# Design review of a minibinder for holo-[acyl-carrier-protein] synthase

The target is holo-[acyl-carrier-protein] synthase.

Target sequence: MIVGLGTDIVEIERIEQKVPQAGDHEALAKCRLAKRVLTESEMAIFVASSKPGRYLAKRFAAKEAAAKALGTGIGRGVSFQHIEISNDANGAPQVNFSGGAAERLALLSGVRGHLSIADEKHYATATVILES

Starting binder sequence: GRRRFELYFDEGKNSKIEIRESKSSIRFIFETKFFAFEINVEYNKDDIQVAVTFLRPPKSKKDLKIAALQARAIVKVLKRLVDDDDDDDD

The predicted pose of the binder on its target:
């Protein structure tokens, strides 16, 4: 049973304007937007990425979509740090909830989330469905 | 069963979603100020069929690109939802 759904779309250039160049690992590690949005494990991937701005844009869209699926958006006890995006053995994106996001998921009787991310030259979008 | 969701994005960009599920199908309606589309997913053990239809087509090339991108992302997640190889114990 579907208990939550969220989607988001972001213009990639708006994120890229705030992100240092690929390869500048020290500047990337200090990026304020990335530190706000990414978990520690995601930050490691971001710093090593050949396209860090696009990586961040996709994670931003995914976490916004996940928070909307929880019914709160980012805020009201749900933060970016409570939502972690990883990949399964087949490379498909996975969404994992902790802290306030996990508490909200439990209130919905949700047991798992399904995530898709799609991008093109200018936009990235993500959709999350929560299942009980 | 039938589910309705109202999603709020950036100021002035609200979206409405209606989902109707059956044993073998999902009807997904996505509506914004600028466009609306329907995704019909029909499936069985052997096949997944997807149709995307505009209910209210976008009036600009920009909105068409946005709609196509969002429909593509939604189709991907709907396919994963119904392509369930989780063993359903008898």
């Amino acid at each position: 049973m579907i208990v939550g759904l969220g989607t988001d779309i972001v213009e990639i250039e708006r994120i890229e304007q705030k992100v240092p160049q690929a390869g500048d690992h020290e500047a990337l590690a200090k990026c304020r937007l990335a530190k706000r949005v990414l978990t520690e494990s995601e930050m490691a991937i971001f710093v090593a990425s050949s396209k860090p701005g696009r990586y961040l844009a996709k994670r931003f869209a995914a976490k916004e979509a996940a928070a909307k699926a929880l019914g709160t958006g980012i805020g009201r006890g749900v933060s970016f740090q409570h939502i972690e995006i990883s990949n399964d053995a087949n490379g498909a994106p996975q969404v994992n909830f902790s802290g306030g996001a996990a508490e909200r998921l439990a209130l919905l009787s949700g047991v798992r989330g399904h995530l898709s991310i799609a991008d093109e030259k200018h936009y990235a979008t993500a959709t999350v469905i929560l299942e009980s | 069963g039938r589910r309705r969701f109202e999603l709020y994005f950036d100021e002035g960009k609200n979206s409405k979603i209606e989902i109707r599920e059956s044993k073998s199908s999902i009807r997904f309606i996505f509506e914004t100020k600028f466009f609306a589309f329907e995704i019909n997913v029909e499936y069985n053990k052997d096949d997944i069929q997807v149709a995307v239809t505009f209910l209210r087509p976008p009036k600009s090339k920009k909105d068409l690109k946005i709609a196509a991108l969002q429909a593509r992302a939604i189709v991907k997640v709907l396919k994963r939802l119904v392509d369930d190889d989780d063993d359903d114990d008898d």

Every structure and binding outcome here is a prediction, and nothing has been measured.

1. The first variant is I74R, and computed binding goes down sharply from the starting design. Binder Ile74 sits on the helix and rests against Thr127 in a target strand. With arginine there, the binder has no reliable placement. A long, charged side chain probably fits poorly where a compact hydrophobic one lies against the sheet.

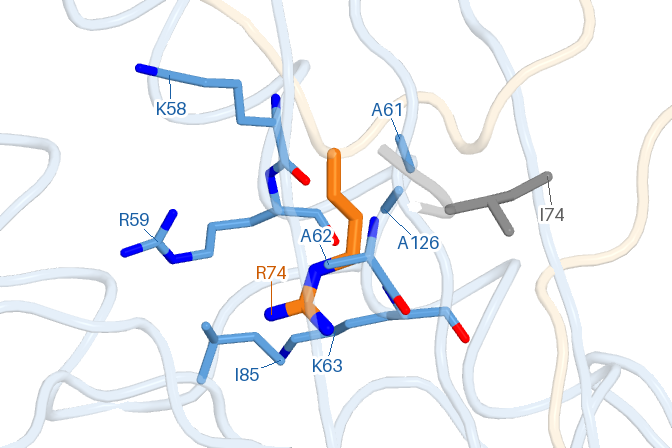
I74R overlaid on the earlier pose, with the old side chain gray, the new one orange and target residues, including Lys58, Ala62 and Ala126, blue. Dashes in these pictures mark polar contacts in a single prediction; the description keeps to bonds found in a majority of the models.

2. With F28I/Q70S, computed binding goes down. In the running best, Phe28 on the binder's third strand contacts target Leu5, while Gln70 on its helix grazes target Thr7, Ile9 and Thr125. The variant's pose is uncertain. Both replacements are smaller and may leave gaps, but their effects cannot be separated.

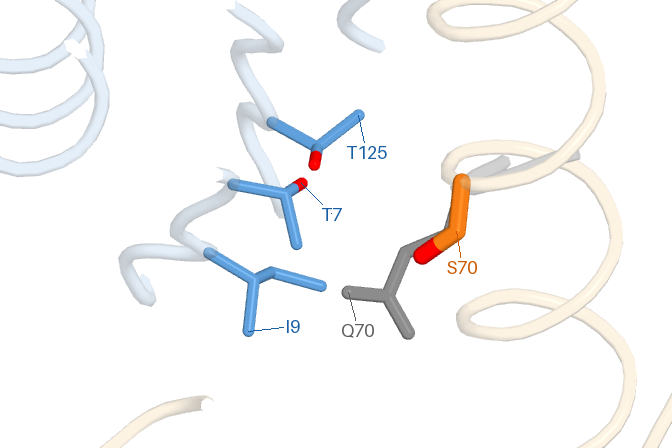
Q70S with target Thr7, Ile9 and Thr125.

3. I66W sends computed binding far down. Ile66 on the binder helix makes an aliphatic contact with target Ile9, and the tryptophan variant gives no dependable complex. The likely reason is that the rigid indole needs more room than this site offers.

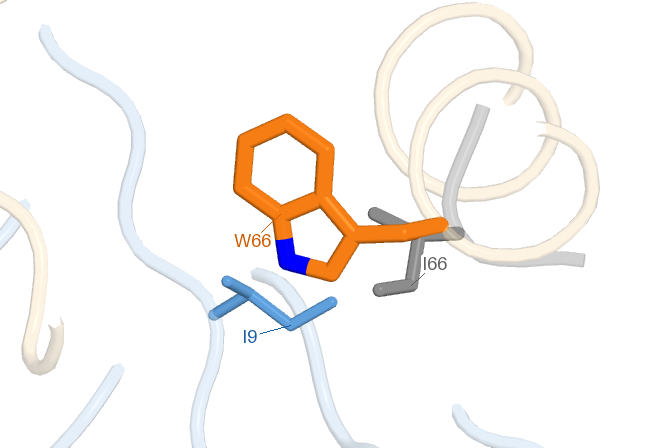
I66W with target Ile9.

4. For E21I/L81D, computed binding goes down steeply. Leu81 on the binder helix lies against target Ile2, which Glu21 on the binder's second strand only brushes. No trustworthy pose shows the new contacts. Putting a carboxylate in place of a leucine beside a hydrophobic partner is a plausible cost, although E21I may contribute.

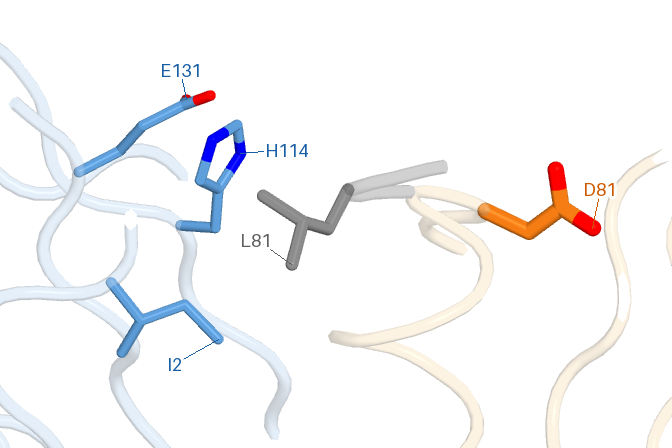
L81D overlaid on the earlier pose, with target Ile2, His114 and Glu131.

5. L69I/R80P takes computed binding down. Both positions are on the binder helix, where Leu69 nestles among target Ala118 to Glu120 and Tyr123 to Thr125, and Arg80 hydrogen-bonds to the backbone of target Pro93 and Leu115. The variant cannot be placed with confidence. Proline cannot donate those bonds and tends to break helices, while isoleucine branches closer to the backbone than leucine, so either could be responsible.

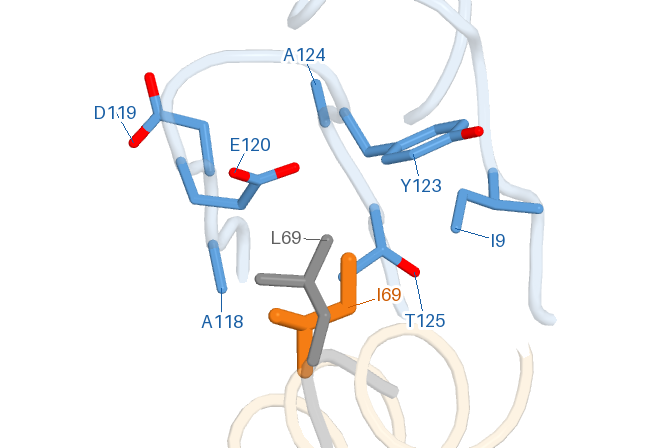
L69I with target Ile9, Ala118 to Glu120 and Tyr123 to Thr125.

6. With A73Y, computed binding goes down by a large margin. Ala73 on the binder helix comes close enough to hydrogen-bond to target Ser116 through its own backbone. Tyrosine leaves no convincing pose, which suggests that an aromatic ring obstructs this close approach.

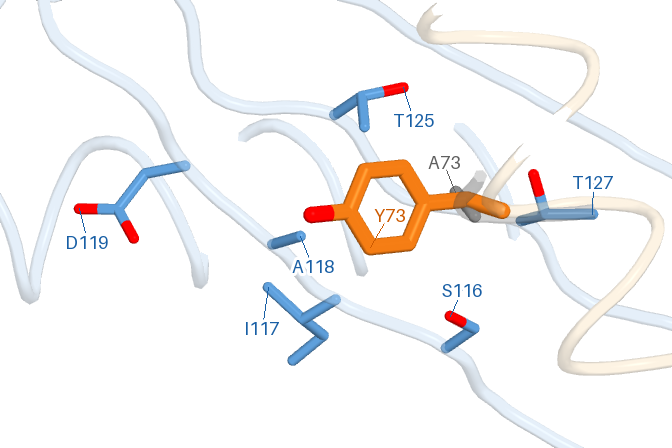
A73Y with target Ser116 to Asp119, Thr125 and Thr127.

7. The variant F5Y/I19V/I66T brings computed binding down. In the binder, Phe5 on the first strand covers target Ile2, Val3 and Gly4, Ile19 on the second meets target Ile2, and Ile66 meets target Ile9. Each replacement makes a hydrophobic side chain smaller or more polar, which may weaken the packing. The new pose is too uncertain to say which matters.

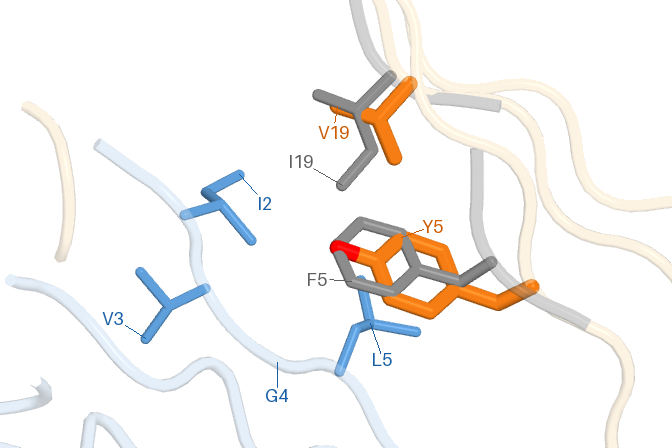
F5Y/I19V with target Ile2, Val3, Gly4 and Leu5.

8. F5Y/F9D leaves computed binding about level. On the binder's first strand, Tyr5 keeps only a glancing contact with target Ile2. Binder Phe9 lies against target Thr7 and Lys68, whereas Asp9 hardly reaches Lys68. These thinner contacts do not explain the unchanged result, though they suggest that neither phenylalanine is essential in this arrangement. The starting design remains the running best.

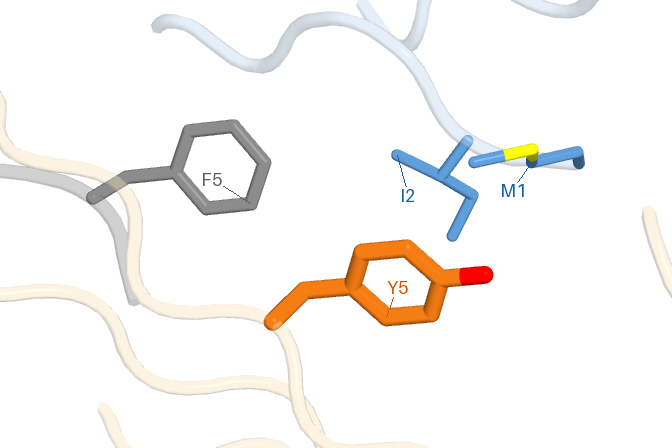
F5Y with target Met1 and Ile2, the old binder overlaid on the new pose.

9. With L81Y, computed binding goes up. On the binder helix, Tyr81 keeps leucine's contact with target Ile2, extends to target His114 and Glu131, and hydrogen-bonds to the backbone of target Met1. A ring with a polar tip appears to suit this mixed surface. Elsewhere, binder Glu21 gains a hydrogen bond to the backbone of target Ile2, and binder Leu78 and Asp84 now meet target Ile129 and His114, respectively. L81Y is carried forward in the running best.

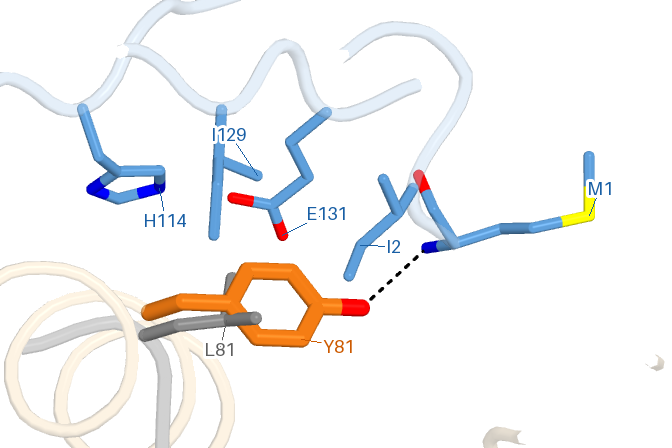
L81Y with target Met1, Ile2, His114, Ile129 and Glu131.

10. R3M/I66L/V77W drives computed binding far down. In the running best, binder Arg3, in a loop, touches target Met1 and Ile2 and hydrogen-bonds to the latter's backbone. On the binder helix, Ile66 meets target Ile9 and Tyr123, and Val77 sits among target His114, Leu115, Ser116, Thr127 and Ile129. The variant has no reliable pose. Crowding by tryptophan is a reasonable guess, but the other replacements are not excluded.

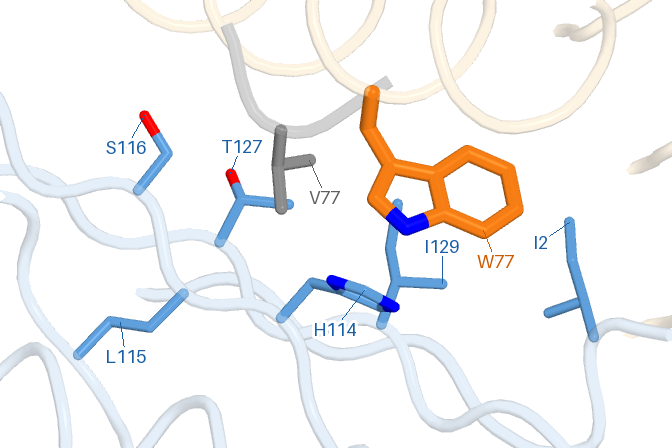
V77W with target Ile2, His114 to Ser116, Thr127 and Ile129.

11. For A51K/R80K/D84S, computed binding goes up. In the running best, binder Arg80 now only skims target Ala92 to Gln94, His114 and Leu115, whereas Lys80 lies against His114 and hydrogen-bonds to the Leu115 backbone. A helical turn later, binder Ser84 exchanges aspartate's simple contact with target His114 for hydrogen bonds to His114 and Glu131. Removing a negative charge near that glutamate may also help. Position 51, on the binder's fifth strand, has no consistent target contact before or after. The helix replacements are thus the likelier contributors, though none is isolated, and all three join the running best.

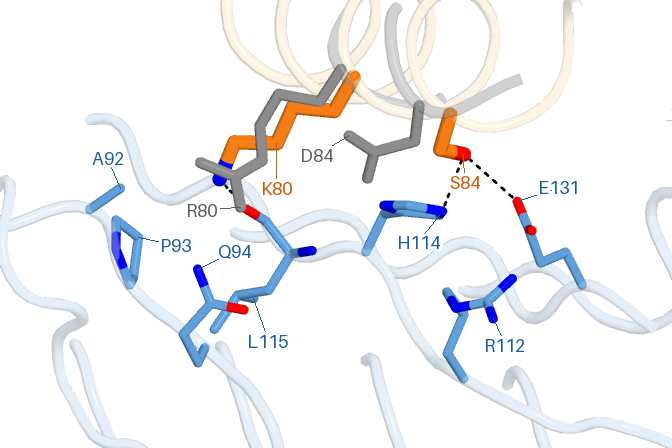
R80K/D84S with target residues including Pro93, His114, Leu115 and Glu131.

12. Under F28M/I66S/Y81F, computed binding goes down sharply. Binder Met28 retains the contact with target Leu5, but binder Ser66 loses target Tyr123 and scarcely reaches Ile9. Binder Phe81 keeps much of the ring's packing while losing target Ile129 and the hydrogen bonds to the Met1 and Ile2 backbone. Binder Gln70 also loses its hold on target Thr125. The missing hydroxyl at 81 and reduced hydrophobic bulk at 66 could both matter.

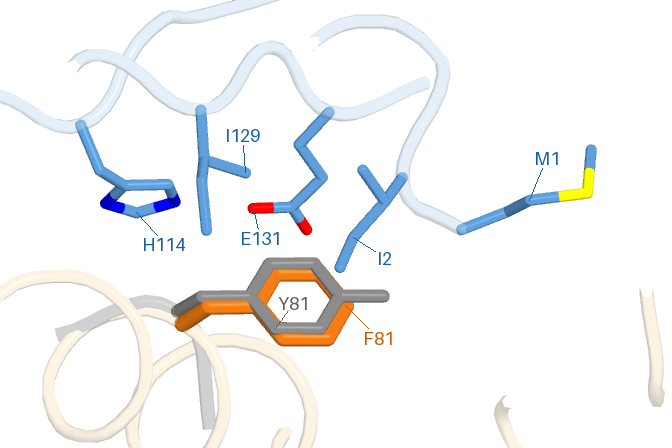
Y81F with target Met1, Ile2, His114, Ile129 and Glu131.

13. I74V/L78E/D88E pulls computed binding down a long way. On the binder helix, Ile74 and Leu78 contact target Thr127 and Ile129, respectively, while binder Asp88, in a loop, sits near the similarly charged target Glu131. The variant's placement is unresolved. It shortens one hydrophobic side chain, makes another charged and leaves the possible repulsion unrelieved, so the loss may have several causes.

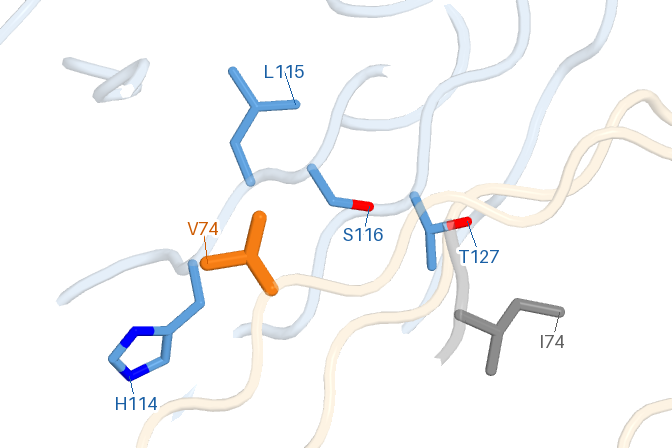
I74V overlaid on the earlier pose, with target His114, Leu115, Ser116 and Thr127.

14. With A73T, computed binding holds roughly steady. Binder Thr73 preserves the backbone hydrogen bond to target Ser116, adds packing against target Ser116, Ile117, Ala118 and Thr125, and hydrogen-bonds to target Thr127. The site evidently accepts a modest side chain in the model, but the extra contacts bring no clear gain, perhaps because burying a hydroxyl has a cost. The running best keeps alanine.

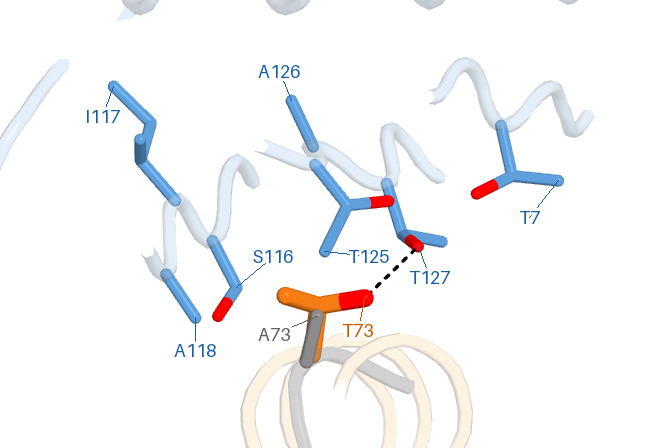
A73T with target Thr7, Ser116 to Ala118 and Thr125 to Thr127.

15. E11P/K62F/I74T moves computed binding down. Pro11 on the binder's first strand and Phe62 on its helix firm up faint contacts with target Lys68 and Tyr123, respectively. Binder Thr74 trades packing against target Thr127 for a hydrogen bond, and binder Gln70 no longer rests on target Ile9 and Thr125. The new contacts may not repay the lost packing, and proline could also distort the strand.

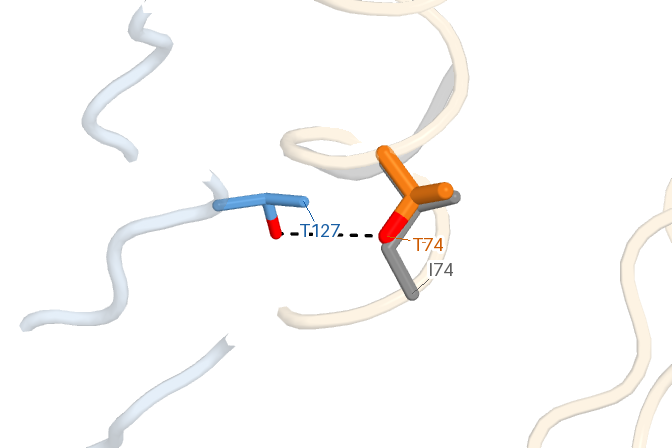
I74T with target Thr127.

16. With L7M/E11Q, computed binding goes up. On the binder's first strand, Leu7 only brushes target Leu5, whereas Met7 settles against target Ile2. Binder Glu11 hardly meets target Lys68, but Gln11 hydrogen-bonds to it through its own backbone, lies against target Gly6 and Thr7, and hydrogen-bonds to the backbone of target Leu5 and Thr7. An amide can both donate and accept hydrogen bonds, which probably suits exposed backbone better than a carboxylate does. Binder Phe5 and Phe9 gain contacts with target Met1 and Gly4, respectively, suggesting that the strand shifts. Neither replacement is tested alone, and both are kept.

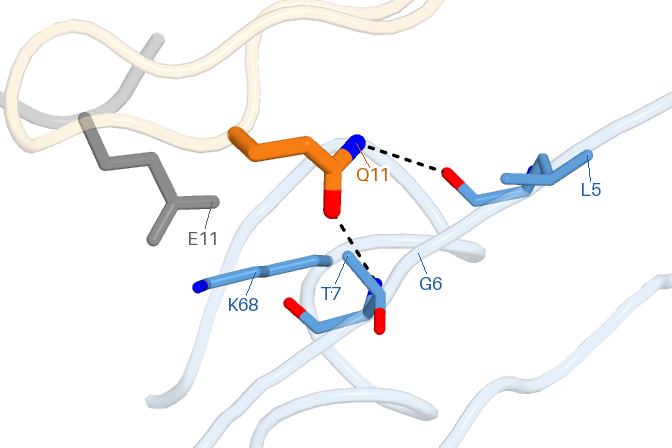
E11Q with target Leu5, Gly6, Thr7 and Lys68, the old binder overlaid on the new pose.

The best design overall carries L7M/E11Q/A51K/R80K/L81Y/D84S. Its computed binding is far above that of the starting design, and its interface is predicted with confidence.

Final binder sequence: GRRRFEMYFDQGKNSKIEIRESKSSIRFIFETKFFAFEINVEYNKDDIQVKVTFLRPPKSKKDLKIAALQARAIVKVLKKYVDSDDDDDD

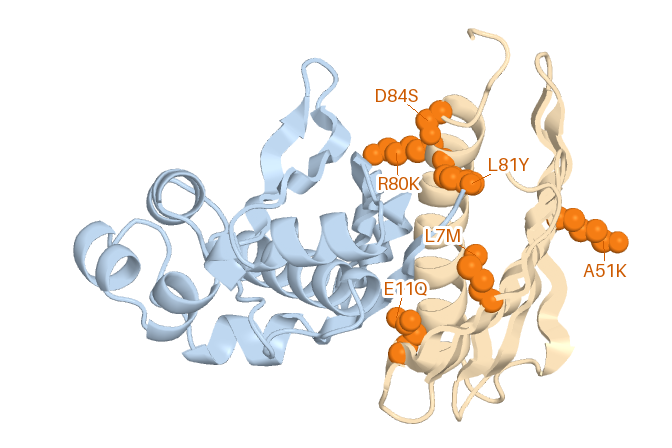
The whole final complex, with the target pale blue, the binder pale orange and side chains that differ from the start shown as orange spheres.

The predictions favor a binder whose helix lays closely fitting hydrophobic side chains on the target's strands. Binder Ile66 covers target Ile9 and Tyr123, Leu69 sits by target Ala118 to Glu120, and Ile74, Val77 and Leu78 cover the region of target Thr127 and Ile129. Binder position 73, beside target Ser116, does best when small, with alanine and threonine about equal. Farther along the helix, the favored side chains offer hydrogen bonds: Tyr81 to the backbone of target Met1 and Ile2, Lys80 to that of target Pro93 and Leu115, and Ser84 to target His114 and Glu131. On the binder's strands, the predictions favor Met7 together with Gln11, alongside hydrophobic cover of target Leu5 and Thr7 by binder Phe9, Ile17, Phe28 and Phe30.

The clearest things to avoid for predicted binding are arginine at binder position 74 and large aromatic rings at 66 or 73, each tested alone. Combined replacements argue more tentatively against small polar residues at 66 or 74, tryptophan at 77, acidic residues at 78 or 81, proline at 80, and removal of the Tyr81 hydroxyl.